# Designing a minibinder against UPF0311 protein BJ968_000035

The target is UPF0311 protein BJ968_000035 from Actinomycetes.

Target sequence: MNLEEAFRLTIDIVPPVEIGDTPLGRRSLIGASGGTIVGERLNGTLNPGGGDWMLSTADGYSRPDVRHTLTTHDGAVVYFHGGGLIEMNEATLAAIGGQRPSDFGDAYIRLSLTLESGDSRYAWVNESLFVAEGRLLAGPRIEYVVHRLA

Starting binder: NEELRELFKKHLDNMLENAKEEFPDDEDEVEEFEKELREIQDLILENEDDESIDEEVEEKLKELKDEFPEFQFYLAVFVIYIFVFKYRRRAKR

Structure prediction before any mutation:
């Protein structure tokens, strides 16, 4: 089994909507004002209406629950859905506070993703599983490098 | 505990330094925001083992969201710093 880089996803983050402390943990909706997808076989932008219904728990991790659609450069629509882990260490805390961006490897930031499209040009996304690593950029933004499990 | 308190204070100090740099023309508003956040932080630090203040803290944060709509990102970040502090303290037990 191999990892093949498939695309890079950048999400521009807006201030979260706080659901607050629930029996499952602290729940937040982290919306997006935009984003870009760039890759060899997938290029486009995020559509409005998606977000991350993130859960933060006592162990110092946040768990993304991400749903977005994107429109490709040639007019197809792709849905993506993912979950994972964000380690809330000093590097991520400094990045969200605006001190400095984090880089890949500074914290454990990982997603598993599935993609779906009804457009035959992008049928290959239905036939693959994806994993990603992330970093936190100024803006605030998050960047994921997404790999296909081959 | 002493290390966790120092980290929580450092997190807020660093965030507010960035806010002052981002909003240099709004010095009075940033200073009032800083004052309010430090009062909330002091309340938390003075009552670390007393969960009865959680509702008071949540109410104060809600008031600040309404009072300082222009600082929503920083308020959201402060909420994360509170969450991390409280959960790190529980994890050390």
């Amino acid at each position: 089994m191999n990892l093949e880089e498939a695309f890079r996803l950048t999400i521009d983050i807006v201030p979260p909507v706080e659901i607050g402390d629930t029996p499952l943990g602290r729940r937040s909706l982290i919306g997006a004002s935009g984003g870009t997808i760039v890759g060899e076989r997938l290029n486009g932008t995020l559509n409005p209406g998606g977000g991350d219904w993130m859960l933060s728990t006592a162990d110092g991790y946040s768990r993304p629950d991400v749903r977005h659609t994107l429109t490709t450069h040639d007019g197809a629509v792709v849905y993506f859905h993912g979950g994972g882990l964000i380690e809330m260490n000093e590097a991520t805390l400094a990045a969200i506070g605006g001190q400095r961006p984090s880089d890949f490897g500074d914290a454990y930031i990982r997603l598993s993703l599935t993609l779906e499209s009804g457009d035959s040009r992008y049928a290959w996304v239905n036939e693959s599983l994806f994993v990603a690593e992330g970093r936190l950029l100024a803006g605030p933004r998050i960047e994921y490098v997404v790999h296909r499990l081959a | 505990n002493e290390e966790l308190r120092e980290l929580f204070k450092k997190h807020l100090d660093n965030m507010l330094e960035n806010a002052k740099e981002e909003f240099p023309d709004d010095e009075d508003e940033v200073e009032e925001f800083e004052k309010e956040l430090r009062e909330i932080q002091d309340l938390i630090l003075e009552n670390e083992d007393d969960e009865s203040i959680d509702e008071e803290v949540e109410e104060k944060l809600k008031e600040l969201k309404d009072e300082f709509p222009e600082f929503q990102f920083y308020l959201a970040v402060f909420v994360i710093y509170i969450f991390v502090f409280k959960y790190r303290r529980r994890a050390k037990r």

All structures and binding outcomes here are computed predictions, with none measured in the laboratory.

## Step 1

What do F83H and Y87N do together in the binder's fourth helix?

Result: The variant is predicted to bind far better than the starting design and becomes the reference, the best design so far, on which further substitutions are made. F83 packs against target R26, S56 and T57, whereas H83 keeps only R26. N87 lies against target A58, as the tyrosine does. Smaller, more polar side chains may suit this patch, but the contacts do not explain the gain, and neither substitution can be credited alone.

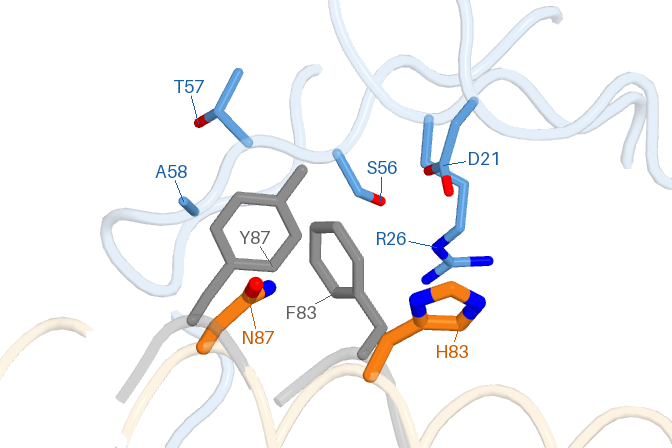
F83H and Y87N near target R26, S56, T57 and A58, with old side chains in gray, new ones in orange and target residues in blue. The close-ups each come from a single predicted structure, whose polar contacts are dashed; the description keeps to bonds found in a majority of the models.

## Step 2

How does Y81N, also in helix 4, fare?

Result: It ranks far lower, and the reference stands. Binder Y81 packs against L93 and I96 in a target helix and hydrogen-bonds to the L93 backbone. With asparagine, no reliable bound arrangement emerges. The shorter side chain probably can neither cover these hydrophobic residues nor reach the backbone.

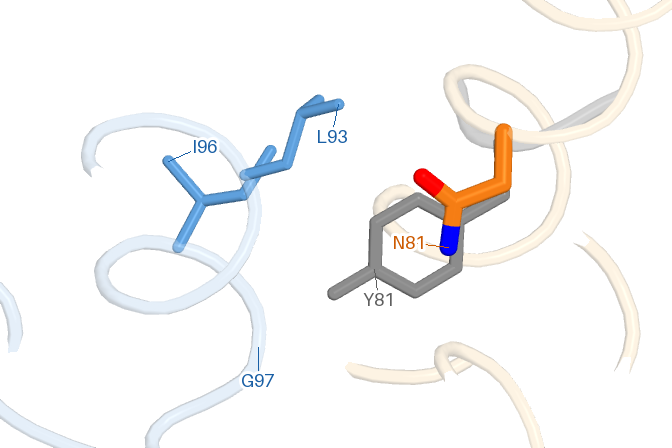
Y81N, overlaid on the reference pose, beside target L93, I96 and G97.

## Step 3

What happens with Y81F?

Result: Predicted binding is far worse, so Y81 stays. Phenylalanine retains the ring, yet the binder again cannot be placed with confidence. Since only the hydroxyl is missing, its hydrogen bond to the target's L93 backbone appears essential.

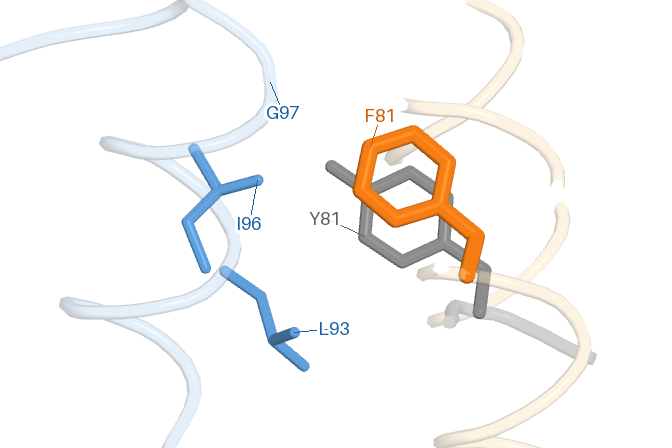
Y81F beside target L93, I96 and G97.

## Step 4

What is the effect of N18S in the binder's first helix?

Result: The substitution is predicted to improve binding and joins the reference. N18 simply rests against target G98. Serine keeps that contact and adds hydrogen bonds to Q99 and the backbones of G97 and G98, while binder N14 now bonds to Q99 through its backbone instead of its side chain. Glycines leave the main chain accessible, which likely suits a short hydroxyl-bearing partner.

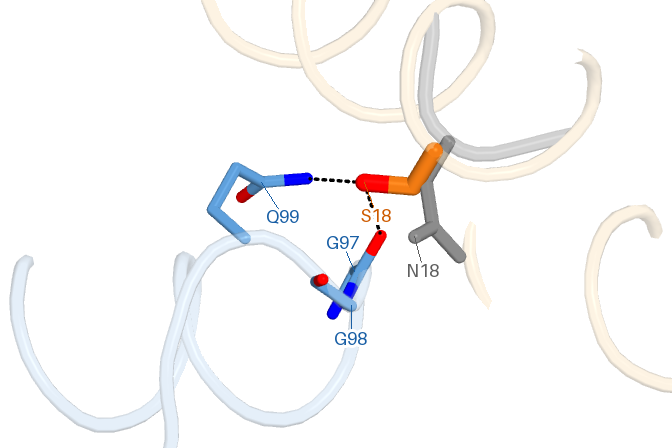
N18S with target G97, G98 and Q99.

## Step 5

How does the binder respond to H11N in helix 1 with F73Y in helix 4?

Result: The pair ranks lower and is dropped. H11 hydrogen-bonds to target E90, whereas N11 only grazes L93. Binder K10 forms a salt bridge with E90 as binder R88 loses its own, and hydrogen bonds from binder N14 and S18 to Q99 disappear. Y73 keeps the phenylalanine's packing on target P15 and P140 and adds a hydrogen bond to the I96 backbone. The disruption around E90 may outweigh that addition, though this step cannot separate the substitutions.

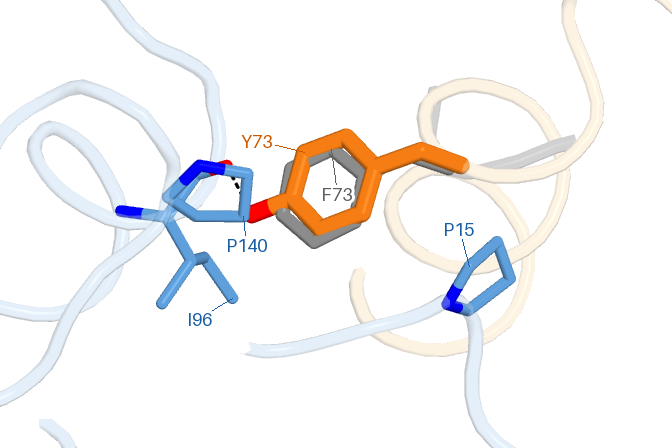
F73Y with target P15, I96 and P140.

## Step 6

What comes of combining N14R and S18E in helix 1?

Result: This variant is predicted to bind far worse, and both substitutions are discarded. In the reference, N14 contacts target Q99 and S18 bonds to the G97–Q99 stretch. The variant has no dependable docked structure. Long, charged side chains may crowd this close approach, but either substitution could be responsible.

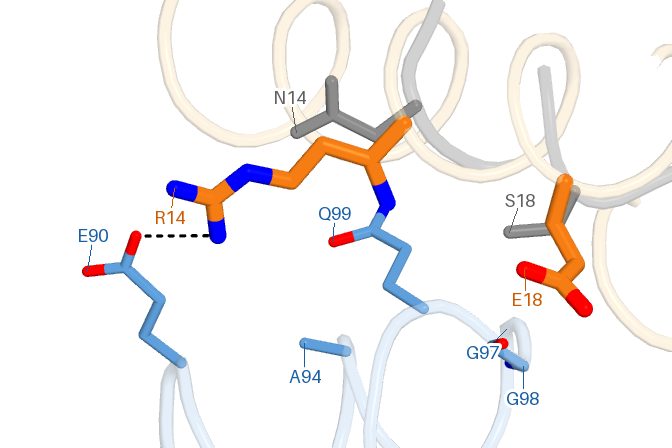
N14R and S18E near target E90, A94, G97, G98 and Q99.

## Step 7

Where does N87R in helix 4 leave the design?

Result: It ranks far below the reference, which keeps N87. Arginine retains the contact with A58 in a target loop and also reaches G60, without forming a salt bridge. Its bulk or unpaired charge may be costly, but the contacts give no clear cause.

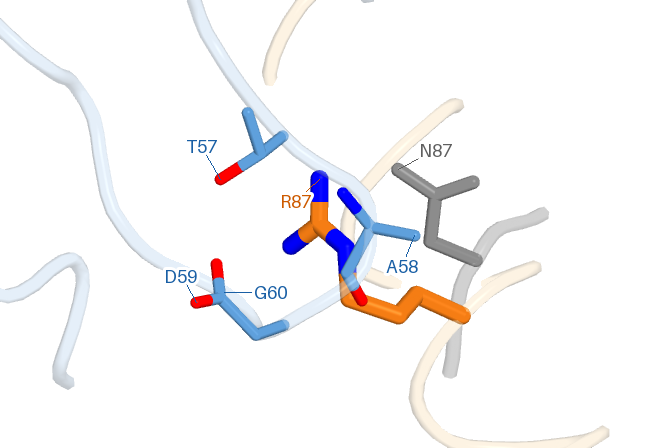
N87R beside target T57, A58, D59 and G60.

## Step 8

What about N14H in helix 1 together with N87Y in helix 4?

Result: The combination is predicted to impair binding and is not kept. H14 still touches target Q99 but lacks N14's backbone hydrogen bond. The restored Y87 packs along target A58, D59 and G60 and bonds to the D59 backbone. This broader contact brings no net gain, consistent with position 87 preferring a compact residue, although N14H could also account for the decline.

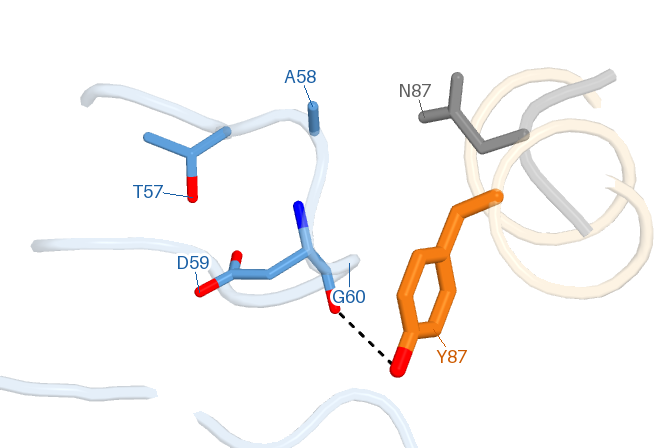
N87Y beside target T57, A58, D59 and G60.

## Step 9

How do V79T and R89I, both in helix 4, compare with the reference?

Result: The variant ranks about the same, and the reference is unchanged. Valine and threonine at 79 both only brush target R26, and neither residue at 89 holds a lasting contact. Binder L7 and Y81 pick up packing on target E90 and I96, respectively, without evident benefit. The substituted positions seem too peripheral to matter much.

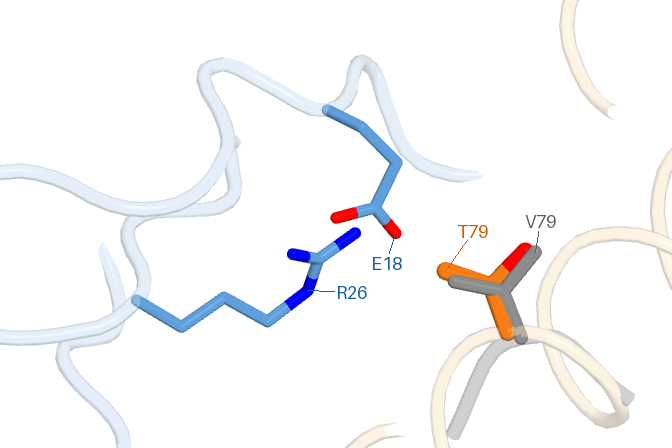
V79T near target E18 and R26.

## Step 10

What does H11N do on its own?

Result: Predicted binding becomes far worse, so H11 remains. As in step 5, the hydrogen bond to target E90 gives way to a faint contact with L93. Binder R88 trades its E90 salt bridge for a hydrogen bond to the target's M88 backbone, and binder K10 pairs with E90 instead. Asparagine is probably too short to replace histidine, and the rearrangement does not compensate.

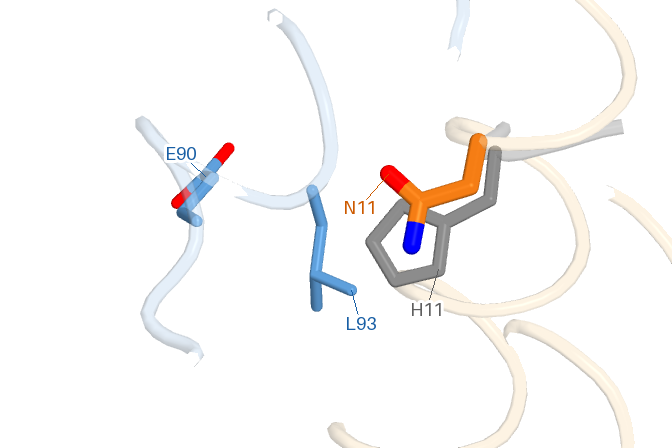
H11N with target E90 and L93.

## Step 11

What follows from V77M and R88F in helix 4?

Result: The pair ranks far lower and is set aside. In the reference, V77 packs on target I96 and R88 forms a salt bridge with E90. The variant's binding position is uncertain. Phenylalanine cannot pair with a carboxylate, and methionine may crowd I96, but their separate effects are unknown.

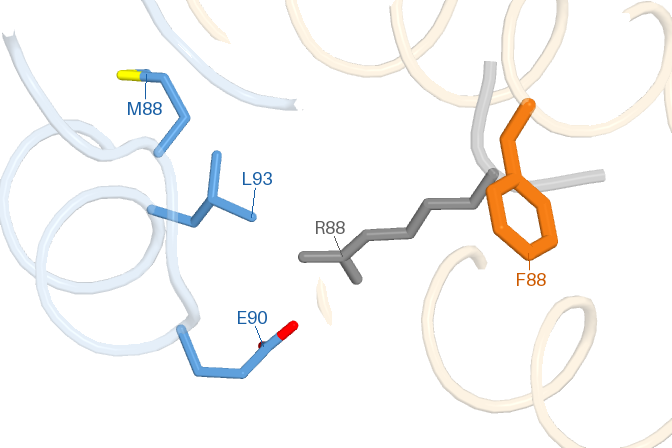
R88F, overlaid on the reference pose, near target M88, E90 and L93.

## Step 12

What does F73Y do on its own?

Result: It is predicted to bind better and is carried forward. The ring keeps its packing on target P140 and loses P15, while the new hydroxyl allows a hydrogen bond to the I96 backbone. As at position 81, tyrosine seems to suit a hydrophobic surface with accessible backbone. This also points to H11N as the liability in step 5.

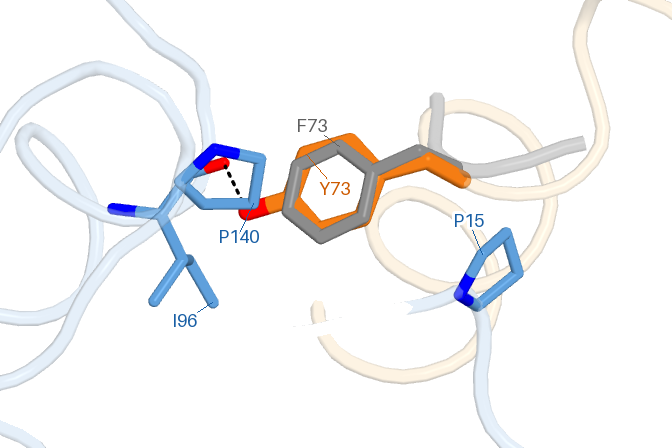
F73Y with target P15, I96 and P140.

## Step 13

How do N14G in helix 1 and A76S in helix 4 affect the design?

Result: Together they rank higher, and both enter the reference. N14 packs on target Q99, whereas glycine only skims G97 and Q99. Binder M15 now packs on G97, and S18 gains a hydrogen bond to the Q99 backbone. S76 rests on target P16, as alanine does. Removing the side chain at 14 may let helix 1 settle closer, although a contribution from A76S cannot be excluded.

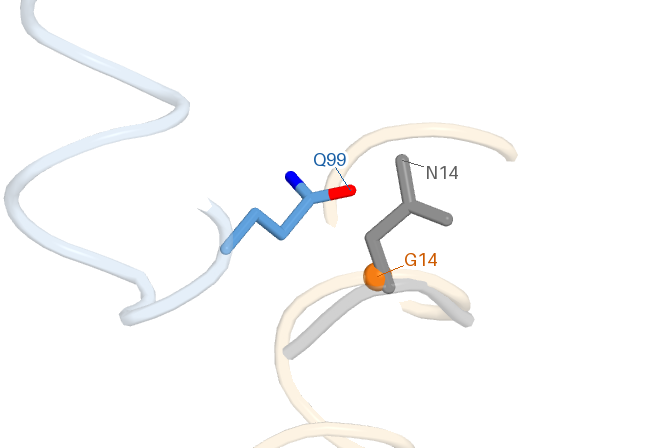
N14G beside target Q99.

## Step 14

What is the outcome of R88I in helix 4?

Result: It is predicted to impair binding greatly, so R88 stays. Isoleucine loses the salt bridge to target E90 and makes no persistent contact of its own. Binder H11 also loses its E90 hydrogen bond and packs on L93 instead. With step 10, this suggests that H11 and R88 support each other around E90.

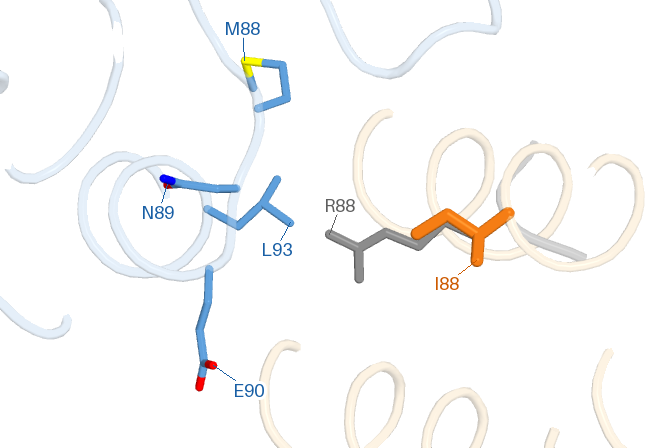
R88I near target M88, N89, E90 and L93.

## Step 15

What happens when helix 4 carries both Y73F and Y81F?

Result: The variant is predicted to bind far worse, and both tyrosines are retained. Y73 and Y81 hydrogen-bond to the backbones of target I96 and L93, respectively. Without their hydroxyls, no trustworthy complex is obtained. Y81F alone has this effect in step 3, so the share due to Y73F is unclear.

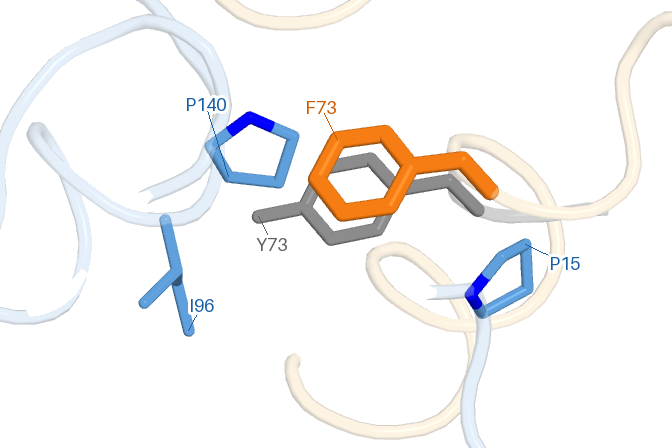
Y73F with target P15, I96 and P140.

## The resulting design

The best design is the reference from step 13, carrying N14G, N18S, F73Y, A76S, F83H and Y87N. Its interface is modelled with confidence, and it is predicted to bind far better than the starting design.

Final binder: NEELRELFKKHLDGMLESAKEEFPDDEDEVEEFEKELREIQDLILENEDDESIDEEVEEKLKELKDEFPEFQYYLSVFVIYIHVFKNRRRAKR

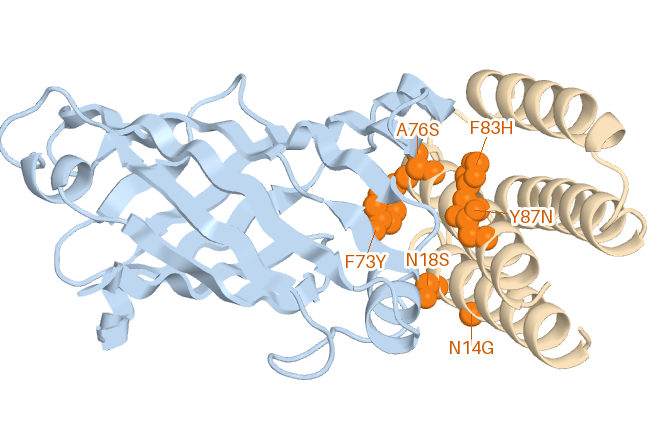
The final complex, with the target in pale blue, the binder in pale orange and side chains that differ from the start as orange spheres.

## What does this target want from a binder?

The predictions favor tyrosines at binder positions 73 and 81, which combine packing with hydrogen bonds to the backbones of target I96 and L93. Binder V77, I80 and V84 supply further hydrophobic packing on these residues. At target E90, the preferred partners are binder H11 for a hydrogen bond and R88 for a salt bridge.

Near target G97–Q99, small side chains rank best: a hydrogen-bonding serine at binder position 18, and glycine at 14, tested only together with S76. Against target R26 and A58, the compact, polar pair H83 and N87 is favored over the original aromatic pair.

The predictions argue against losing the Y81 hydroxyl, replacing H11 with asparagine, making position 88 hydrophobic, placing arginine at 87, or putting long, charged residues at both 14 and 18.